The target was the FZ domain of human Frizzled-9: RGAAPCQAVEIPMCRGIGYNLTRMPNLLGHTSQGEAAAELAEFAPLVQYGCHSHLRFFLCSLYAPMCTDQVSTPIPACRPMCEQARLRCAPIMEQFNFGWPDSLDCARLPTRNDPHALCMEA

The starting binder was a nanobody, numbered sequentially along the chain shown, as is the target: EVQLVESGGGLVQPGGSLRLSCAASGRIKPTKYMAWYRQAPGKGRELVAGIARFFFKNYADSVKGRFTISRDNAKNTLYLQMNSLRPEDTAVYYCAADPGEYLLYLFKKEPDPDYWGQGTLVTVSS

Backbone model:
């Protein structure tokens, strides 16, 4: 074990997304919400652009994963959610000569049918 | 105020490689956007590559696949690895930085960074 207790979501982009508790570290390796927020902020203009209606939720599921007293580990997005975000947002990013970030590799996320890992679906 | 000092320029043969460095210093840190620009004699300054603080980078089409931009946030240093150099890459290369959000340029064609270095000359010649 060694998981920190659940803490209130404090990252501004992630308030009001459907859950209010999170836990660090996240799958990206951030040990505090402040660290996570600093990186997540780079996506704000893309979220505002609106390439994918669930992009904000997907990003928050990685940077501030849902935490519950019923499960000892953070609960990330399922792989299909990542794949949809990439499918819908990568084309516009390419128009401006940006690639999909290596840190958001969807292969790192559980599939929805994984019996050993909980994950969130849209 | 951010001070930018470039290094690593020089004379190199076509097909060769160089690595440029840009050390950023000053009281106000973090520069959210950093970039390399270049200016060949008689031409305007053009973007070569840009990089956000964490994830996003872009490249001019003329250098894509040959140049790699990177940064070390702990050292406040920007790098440009230039491979497969061509005579048309000859230029003064400038480091630039801007405290504003990198992706604001997603909606603009012409970034205008606030801070500029003095430049370092790269000459590609046989």
């Amino acid at each position: 074990r060694g998981a920190a207790p659940c803490q209130a979501v404090e990252i501004p982009m992630c308030r009001g997304i459907g859950y209010n508790l999170t836990r660090m570290p996240n799958l990206l390796g951030h040990t505090s919400q402040g660290e996570a927020a600093a990186e997540l902020a780079e996506f704000a203009p893309l979220v505002q652009y609106g390439c994918h209606s669930h992009l904000r939720f997907f990003l928050c599921s990685l940077y501030a994963p849902m935490c519950t007293d019923q499960v000892s580990t953070p609960i990330p997005a399922c792989r299909p959610m990542c794949e949809q975000a990439r499918l819908r947002c990568a084309p516009i990013m390419e128009q401006f000569n940006f690639g999909w970030p290596d840190s958001l590799d969807c292969a790192r996320l559980p599939t929805r049918n994984d019996p050993h890992a909980l994950c969130m679906e849209a | 105020e951010v001070q930018l000092v470039e290094s690593g320029g020089g004379l190199v043969q076509p097909g060769g490689s160089l690595r440029l460095s840009c050390a950023a210093s000053g009281r106000i840190k973090p520069t959210k956007y950093m970039a390399w620009y270049r200016q060949a004699p008689g031409k305007g300054r053009e973007l070569v590559a840009g990089i956000a603080r964490f994830f996003f980078k872009n490249y001019a089409d003329s250098v894509k696949g040959r140049f790699t931009i990177s940064r070390d946030n702990a050292k406040n240093t920007l790098y440009l690895q230039m491979n497969s150099l061509r005579p048309e890459d000859t230029a003064v290369y400038y480091c630039a930085a801007d405290p504003g959000e990198y992706l604001l340029y997603l909606f603009k064609k012409e970034p205008d960074p606030d801070y500029w270095g003095q430049g370092t000359l790269v000459t590609v010649s046989s």

All structures and binding effects described here were computed, and none was measured.

The first mutant carried Phe55→Ile/Phe56→Thr/Lys57→Arg/Leu103→Asn. In the binder's CDR2, both phenylalanines had rested on target Glu42, Phe43 and Pro101, while Lys57 had grazed target Asn97 and Phe98. Leu103, in CDR3, had touched target Pro45. Bearing these substitutions, the binder was predicted to bind less strongly, so the starting design remained the parent. No reliable pose emerged, but losing two aromatic rings plausibly removed useful packing.

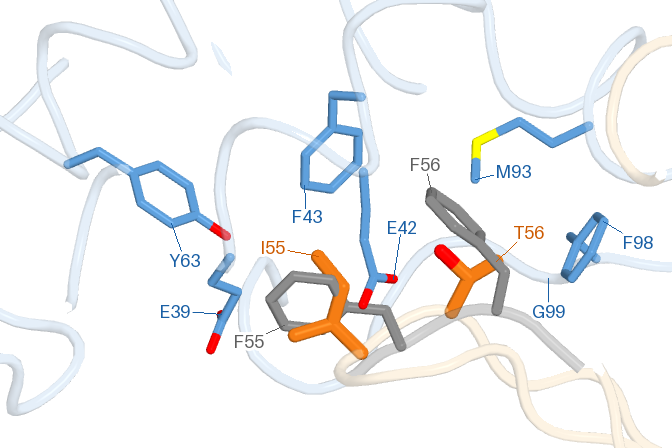
Phe55→Ile/Phe56→Thr near target Glu42, Phe43 and Met93, with old side chains in gray, new ones in orange and target residues in blue. Dashes in these pictures mark polar contacts in a single prediction; a bond that most other predictions lack is treated as absent in the text.

Next came Ala52→Leu/Phe54→Tyr/Leu106→Gln. Ala52 had just reached target Glu42, Phe54 had lain along the target helix at Ala38, Glu39 and Glu42, and Leu106 had met target Phe98. The predicted effect was probably weaker binding, and the parent was kept. The pose was too uncertain to suggest a cause.

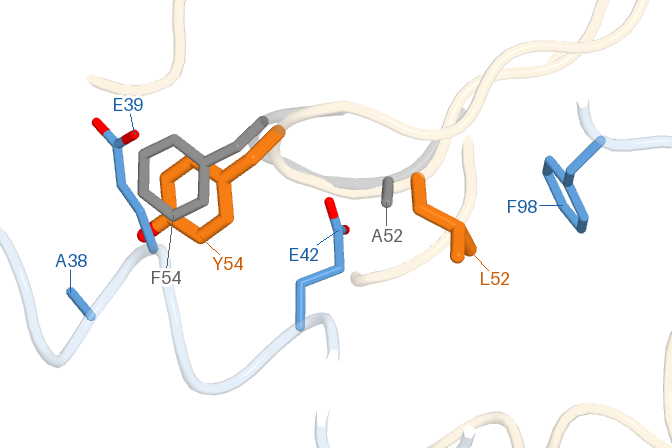
Ala52→Leu/Phe54→Tyr beside target Ala38, Glu39 and Glu42.

Ala52→Arg/Arg53→Asn/Phe55→His/Asn58→His changed three residues around target Glu42, two of them linked to it by backbone hydrogen bonds, plus Asn58, which had leaned on target Asn97 and Phe98. This variant showed poorer predicted binding and was dropped. It could not be placed with confidence, though histidine may have been too polar for a position facing target Phe43 and Pro101.

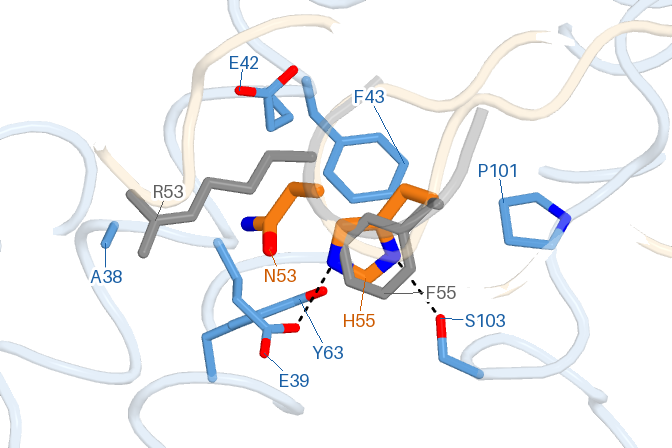
Arg53→Asn/Phe55→His near target Glu39, Glu42, Phe43 and Pro101.

In Lys29→Asp/Ala52→Leu/Phe55→Val/Tyr105→Leu, neither Lys29 in CDR1 nor Tyr105 in CDR3 had made steady contact. Ala52 had brushed target Glu42, and Phe55 had covered target Glu39, Glu42, Phe43 and Pro101. Relative to the parent, these mutations made the modelled interaction far stronger, and all four were carried forward. Leu52 now packed against target Glu42, while Val55 kept the backbone hydrogen bond to that residue and the other three contacts. A larger side chain at 52 and a compact hydrophobic one at 55 may have fitted the helix better together, although no mutation was tested alone.

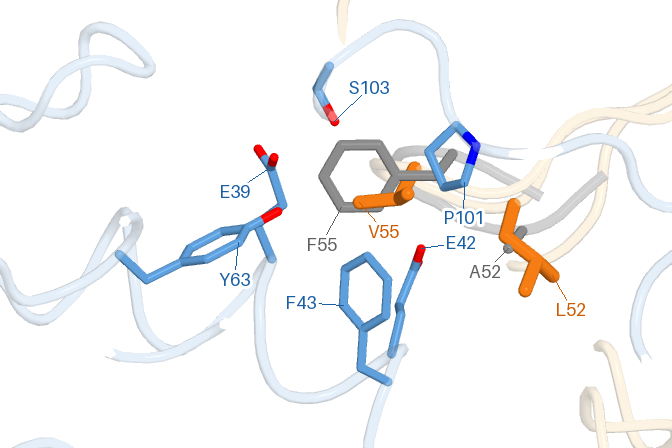
Ala52→Leu/Phe55→Val with target Glu39, Glu42, Phe43 and Pro101.

The new parent then received Val55→Asn/Asn58→Asp/Leu104→Tyr/Leu105→Ile. Val55 had sat against target Glu39, Phe43 and Pro101, and Asn58 against target Asn97 and Phe98; neither leucine had a steady partner. In this model, the mutations appeared to leave the binder far worse at binding, and they were discarded. There was no dependable pose, but an amide at 55 could be costly, since it would have to shed water to meet nonpolar neighbours.

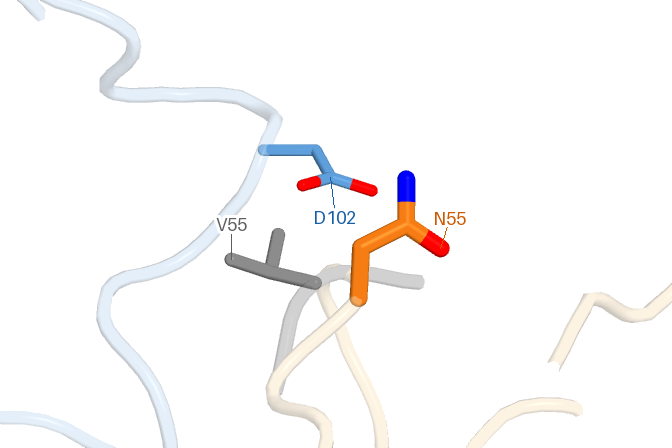
Val55→Asn near target Asp102, with the old binder laid onto the new pose.

Phe56→Ile/Leu104→Pro/Phe107→Arg replaced two rings. Phe56 had spanned target Glu42, Phe43, Met93, Phe98 and Pro101, Phe107 had met target Phe96, and Leu104 had made no lasting contact. The model indicated a weakened interface, so the parent stayed. Ile56 gained a backbone hydrogen bond to target Glu42 but no longer reached Pro101, and Arg107 only skimmed target Phe96. Lost aromatic packing may have outweighed the new hydrogen bonds, including those from binder Arg53 and Glu110.

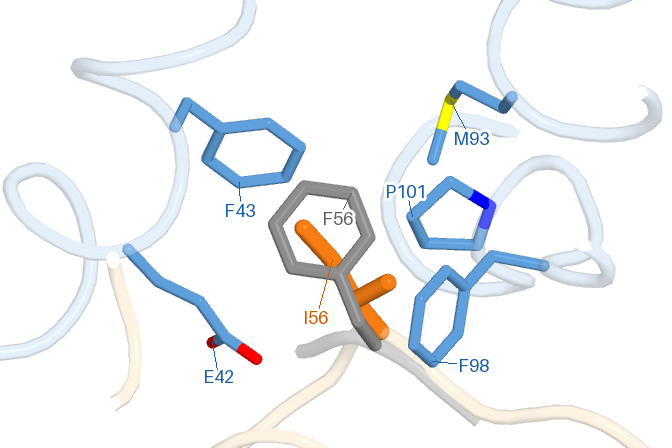
Phe56→Ile among target Glu42, Phe43, Met93, Phe98 and Pro101.

Phe54→Tyr/Leu106→Gln/Phe107→Arg/Lys108→Ile followed. Phe54 had touched target Ala38, Glu39 and Glu42, and Phe107 target Phe96, while the other two lacked steady contacts. Bearing these substitutions, the binder was predicted to bind more strongly, and it became the parent. Tyr54 kept its packing on target Glu39 and its backbone bond to Glu42, while Gln106 and Arg107 grazed target Phe96. Ile108 now met target Phe98, and Leu105 reached target Ile92. This added hydrophobic contact may explain the gain. Three of these mutations had appeared in losing mutants, a reminder that a group's result does not judge each member.

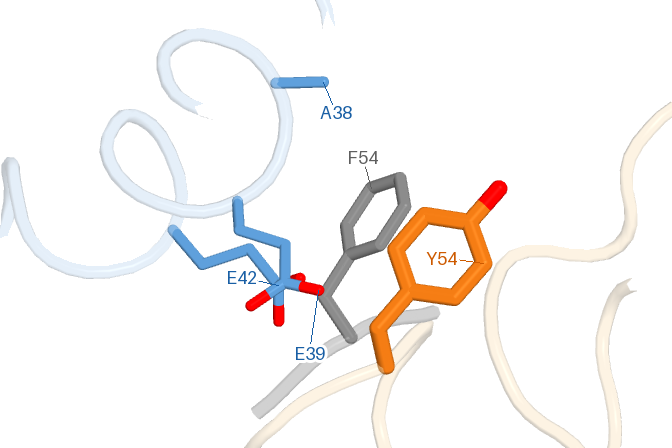
Phe54→Tyr beside target Ala38, Glu39 and Glu42.

The next mutant was Tyr54→Arg/Phe56→Ile/Asn58→Ala/Gly100→Arg. Tyr54 had rested on target Glu39, Phe56 in the patch around target Phe43, and Asn58 on target Phe98; Gly100 had no steady partner. The predicted effect was weaker binding, and nothing was retained. Ala58 touched target Asn97 and Phe98, but Arg54 lost the packing on target Glu39, and both Val55 and Ile56 lacked contact with target Pro101. Extra positive charge near the acidic helix apparently did not make up for this.

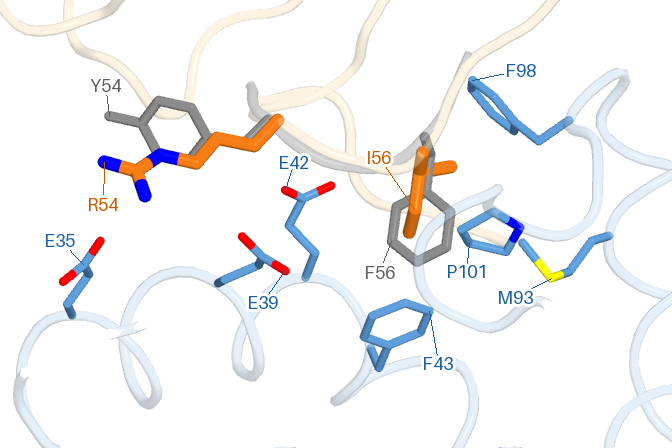
Tyr54→Arg/Phe56→Ile with target Glu39, Glu42, Phe43 and Pro101.

Phe56→Leu/Asn58→Ala/Tyr102→Phe/Leu104→Pro altered three residues that had touched target Phe98, with Leu104 also meeting target Leu46. Tyr102 had made no steady contact. This variant showed essentially unchanged predicted binding, so the parent stood. Leu56 lost target Met93 but, unlike isoleucine, held on to Pro101. Ala58 added target Asn97, and Pro104 only brushed target Pro45. Leucine, which branches farther from the backbone than isoleucine, may mimic the ring better, though gains and losses could also have cancelled.

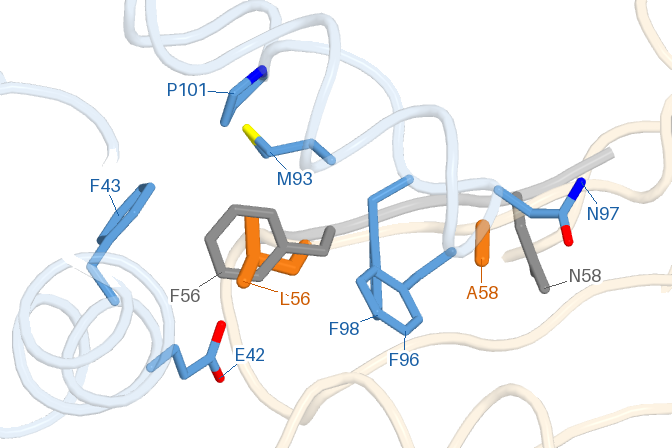
Phe56→Leu/Asn58→Ala with target Phe43, Met93, Asn97, Phe98 and Pro101.

Phe56→Ile/Asn58→Ala/Leu104→Val changed the same three neighbours of target Phe98. Relative to the parent, it made the computed interaction weaker and was set aside. Ile56 again missed target Pro101, and Val104 kept target Phe98 but lost Leu46. Both replacements were plausibly too short to bridge their sites.

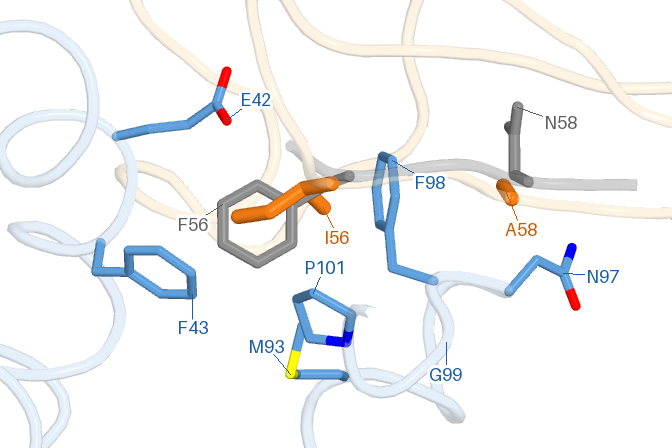
Phe56→Ile/Asn58→Ala near target Phe43, Asn97, Phe98 and Pro101.

In Asn58→Ala/Tyr102→Phe/Pro113→Met, only Asn58 had made a steady contact, with target Phe98. In this model, the mutations appeared to leave the binder better at binding, and this mutant became the parent. Ala58 lay against target Asn97 and Phe98, Phe102 joined it on Phe98, and Met113 found no steady partner. Removing polar groups beside that target ring may have helped. The mutations at 58 and 102 had also been in the neutral mutant, so keeping Phe56 and Leu104 perhaps mattered, although an indirect effect of Met113 remained possible.

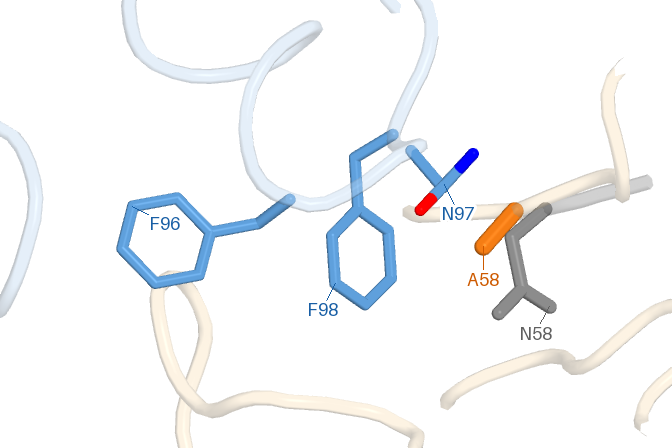
Asn58→Ala beside target Phe96, Asn97 and Phe98.

On this background came Phe56→Ile/Leu104→Val/Lys109→Arg. Phe56 had filled its usual patch, Leu104 had bridged target Pro45 and Phe98, and Lys109 had no lasting contact. The model pointed to a weaker interface, and the parent was retained. Arg109 reached target Phe96, but Ile56 lost target Met93 and Pro101, Val104 lost target Pro45, and Phe102 left target Phe98. Reduced hydrophobic coverage was a likely cause.

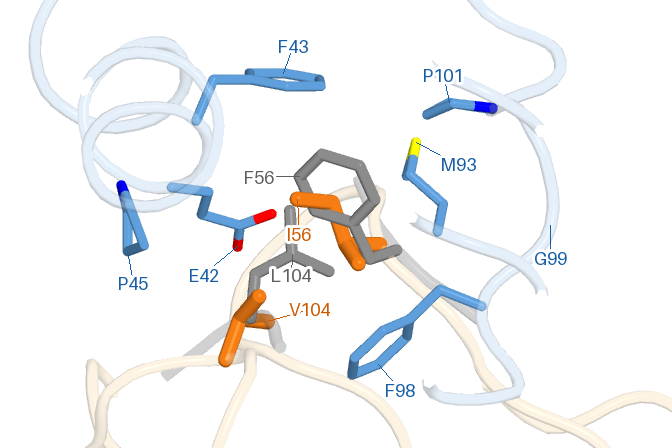
Phe56→Ile/Leu104→Val with target Pro45, Met93, Phe98 and Pro101.

Tyr59→Gln/Leu104→Ile/Leu105→Val involved both CDR2 and CDR3. Tyr59 had formed backbone hydrogen bonds with target Asn97, Leu104 had touched target Pro45 and Phe98, and Leu105 had nestled against target Leu46, Tyr49 and Phe96. Bearing these substitutions, the binder was expected to bind less strongly, and they were not kept. Gln59 preserved only the bond between the two backbones, Ile104 traded target Pro45 for Leu46, and Val105 lost Leu46. Binder Phe102 also slipped off target Phe98. New contacts elsewhere in CDR3 seemingly did not compensate.

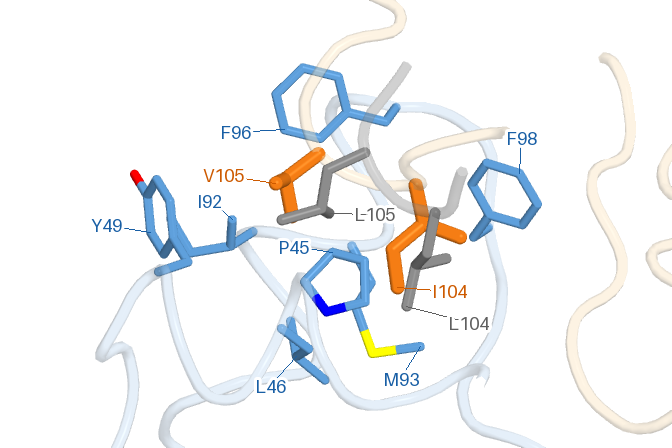
Leu104→Ile/Leu105→Val with target Pro45, Leu46, Tyr49, Phe96 and Phe98.

Phe56→Ala/Leu104→Pro/Arg107→Glu/Pro111→Glu changed two partners of target Phe98, along with Arg107, which had lain on target Phe96, and Pro111, which had no steady contact. The predicted effect was far weaker binding, leaving the parent in place. No trustworthy pose was found. Alanine probably left the ring's site empty, and the added glutamates may have been unwelcome near an acidic target helix.

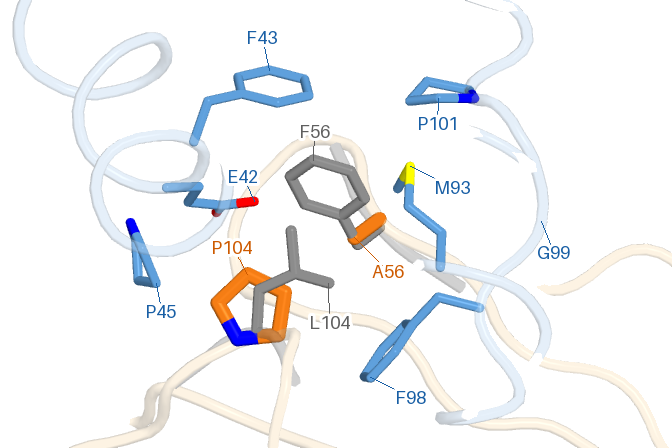
Phe56→Ala/Leu104→Pro near target Phe43, Pro45, Met93 and Phe98.

In Phe56→Ile/Asp98→Ile/Gly100→Ser/Leu104→Val, binder Asp98 and Gly100 had lacked steady contacts, whereas Phe56 and Leu104 had both pressed on target Phe98. This variant showed far poorer predicted binding and was rejected. Ile56 missed target Pro101, Val104 scarcely reached target Phe98, Phe102 lost that ring, and Tyr59 lost its bonds to target Asn97. The drop was larger than in other mutants pairing Ile56 with Val104, so the mutations at 98 and 100 may have disturbed the shape of CDR3.

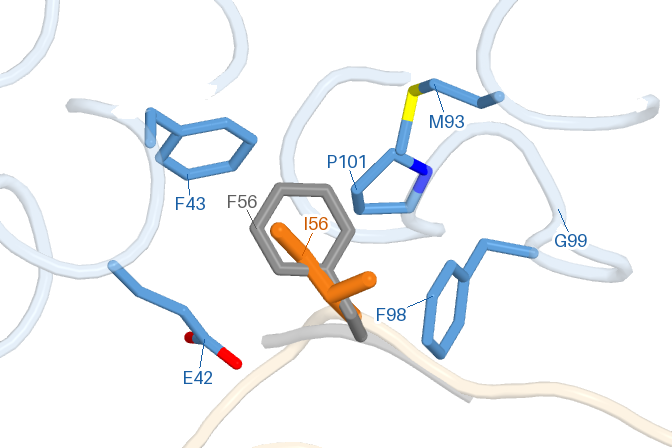
Phe56→Ile with target Glu42, Phe43, Met93, Phe98 and Pro101.

The best design overall was the parent produced by Asn58→Ala/Tyr102→Phe/Pro113→Met: EVQLVESGGGLVQPGGSLRLSCAASGRIDPTKYMAWYRQAPGKGRELVAGILRYVFKAYADSVKGRFTISRDNAKNTLYLQMNSLRPEDTAVYYCAADPGEFLLLQRIKEPDMDYWGQGTLVTVSS

It also carried Lys29→Asp/Ala52→Leu/Phe55→Val/Tyr105→Leu and Phe54→Tyr/Leu106→Gln/Phe107→Arg/Lys108→Ile. It was predicted to bind far better than the starting design, with moderate confidence in the modelled interface.

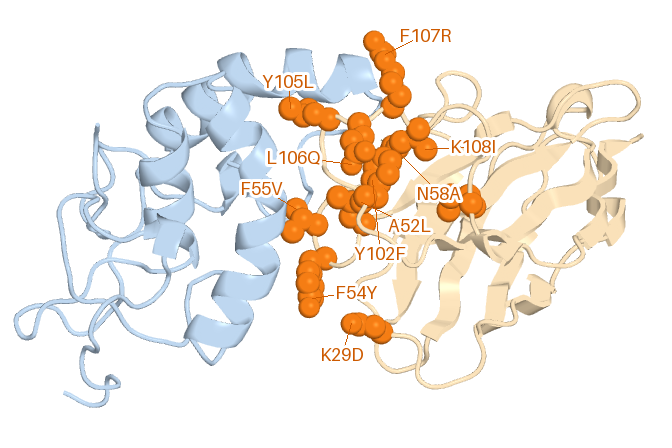
The whole final complex, with the target in pale blue, the binder in pale orange and side chains that differ from the start as orange spheres.

For this target, the predictions favored a CDR2 that combined backbone hydrogen bonds with hydrophobic packing. Binder residues 53 to 55 bonded to target Glu42, while Lys57 and Tyr59 paired with the target backbone at Gly99 and Asn97. The preferred combination had leucine at 52, an aromatic ring at 54, compact valine at 55, small alanine at 58, and phenylalanine at 56 to span target Phe43, Met93, Phe98 and Pro101. In CDR3, it placed Phe102 and Leu104 on target Phe98, Leu105 against target Leu46, Tyr49 and Phe96, and the long side chain of Arg107 on target Phe96.

The predictions disfavored mutants with polar residues at 55, small or beta-branched residues at 56, or beta-branched replacements for the leucines at 104 and 105. Because mutations always came in groups, each of these preferences remains an inference from combinations.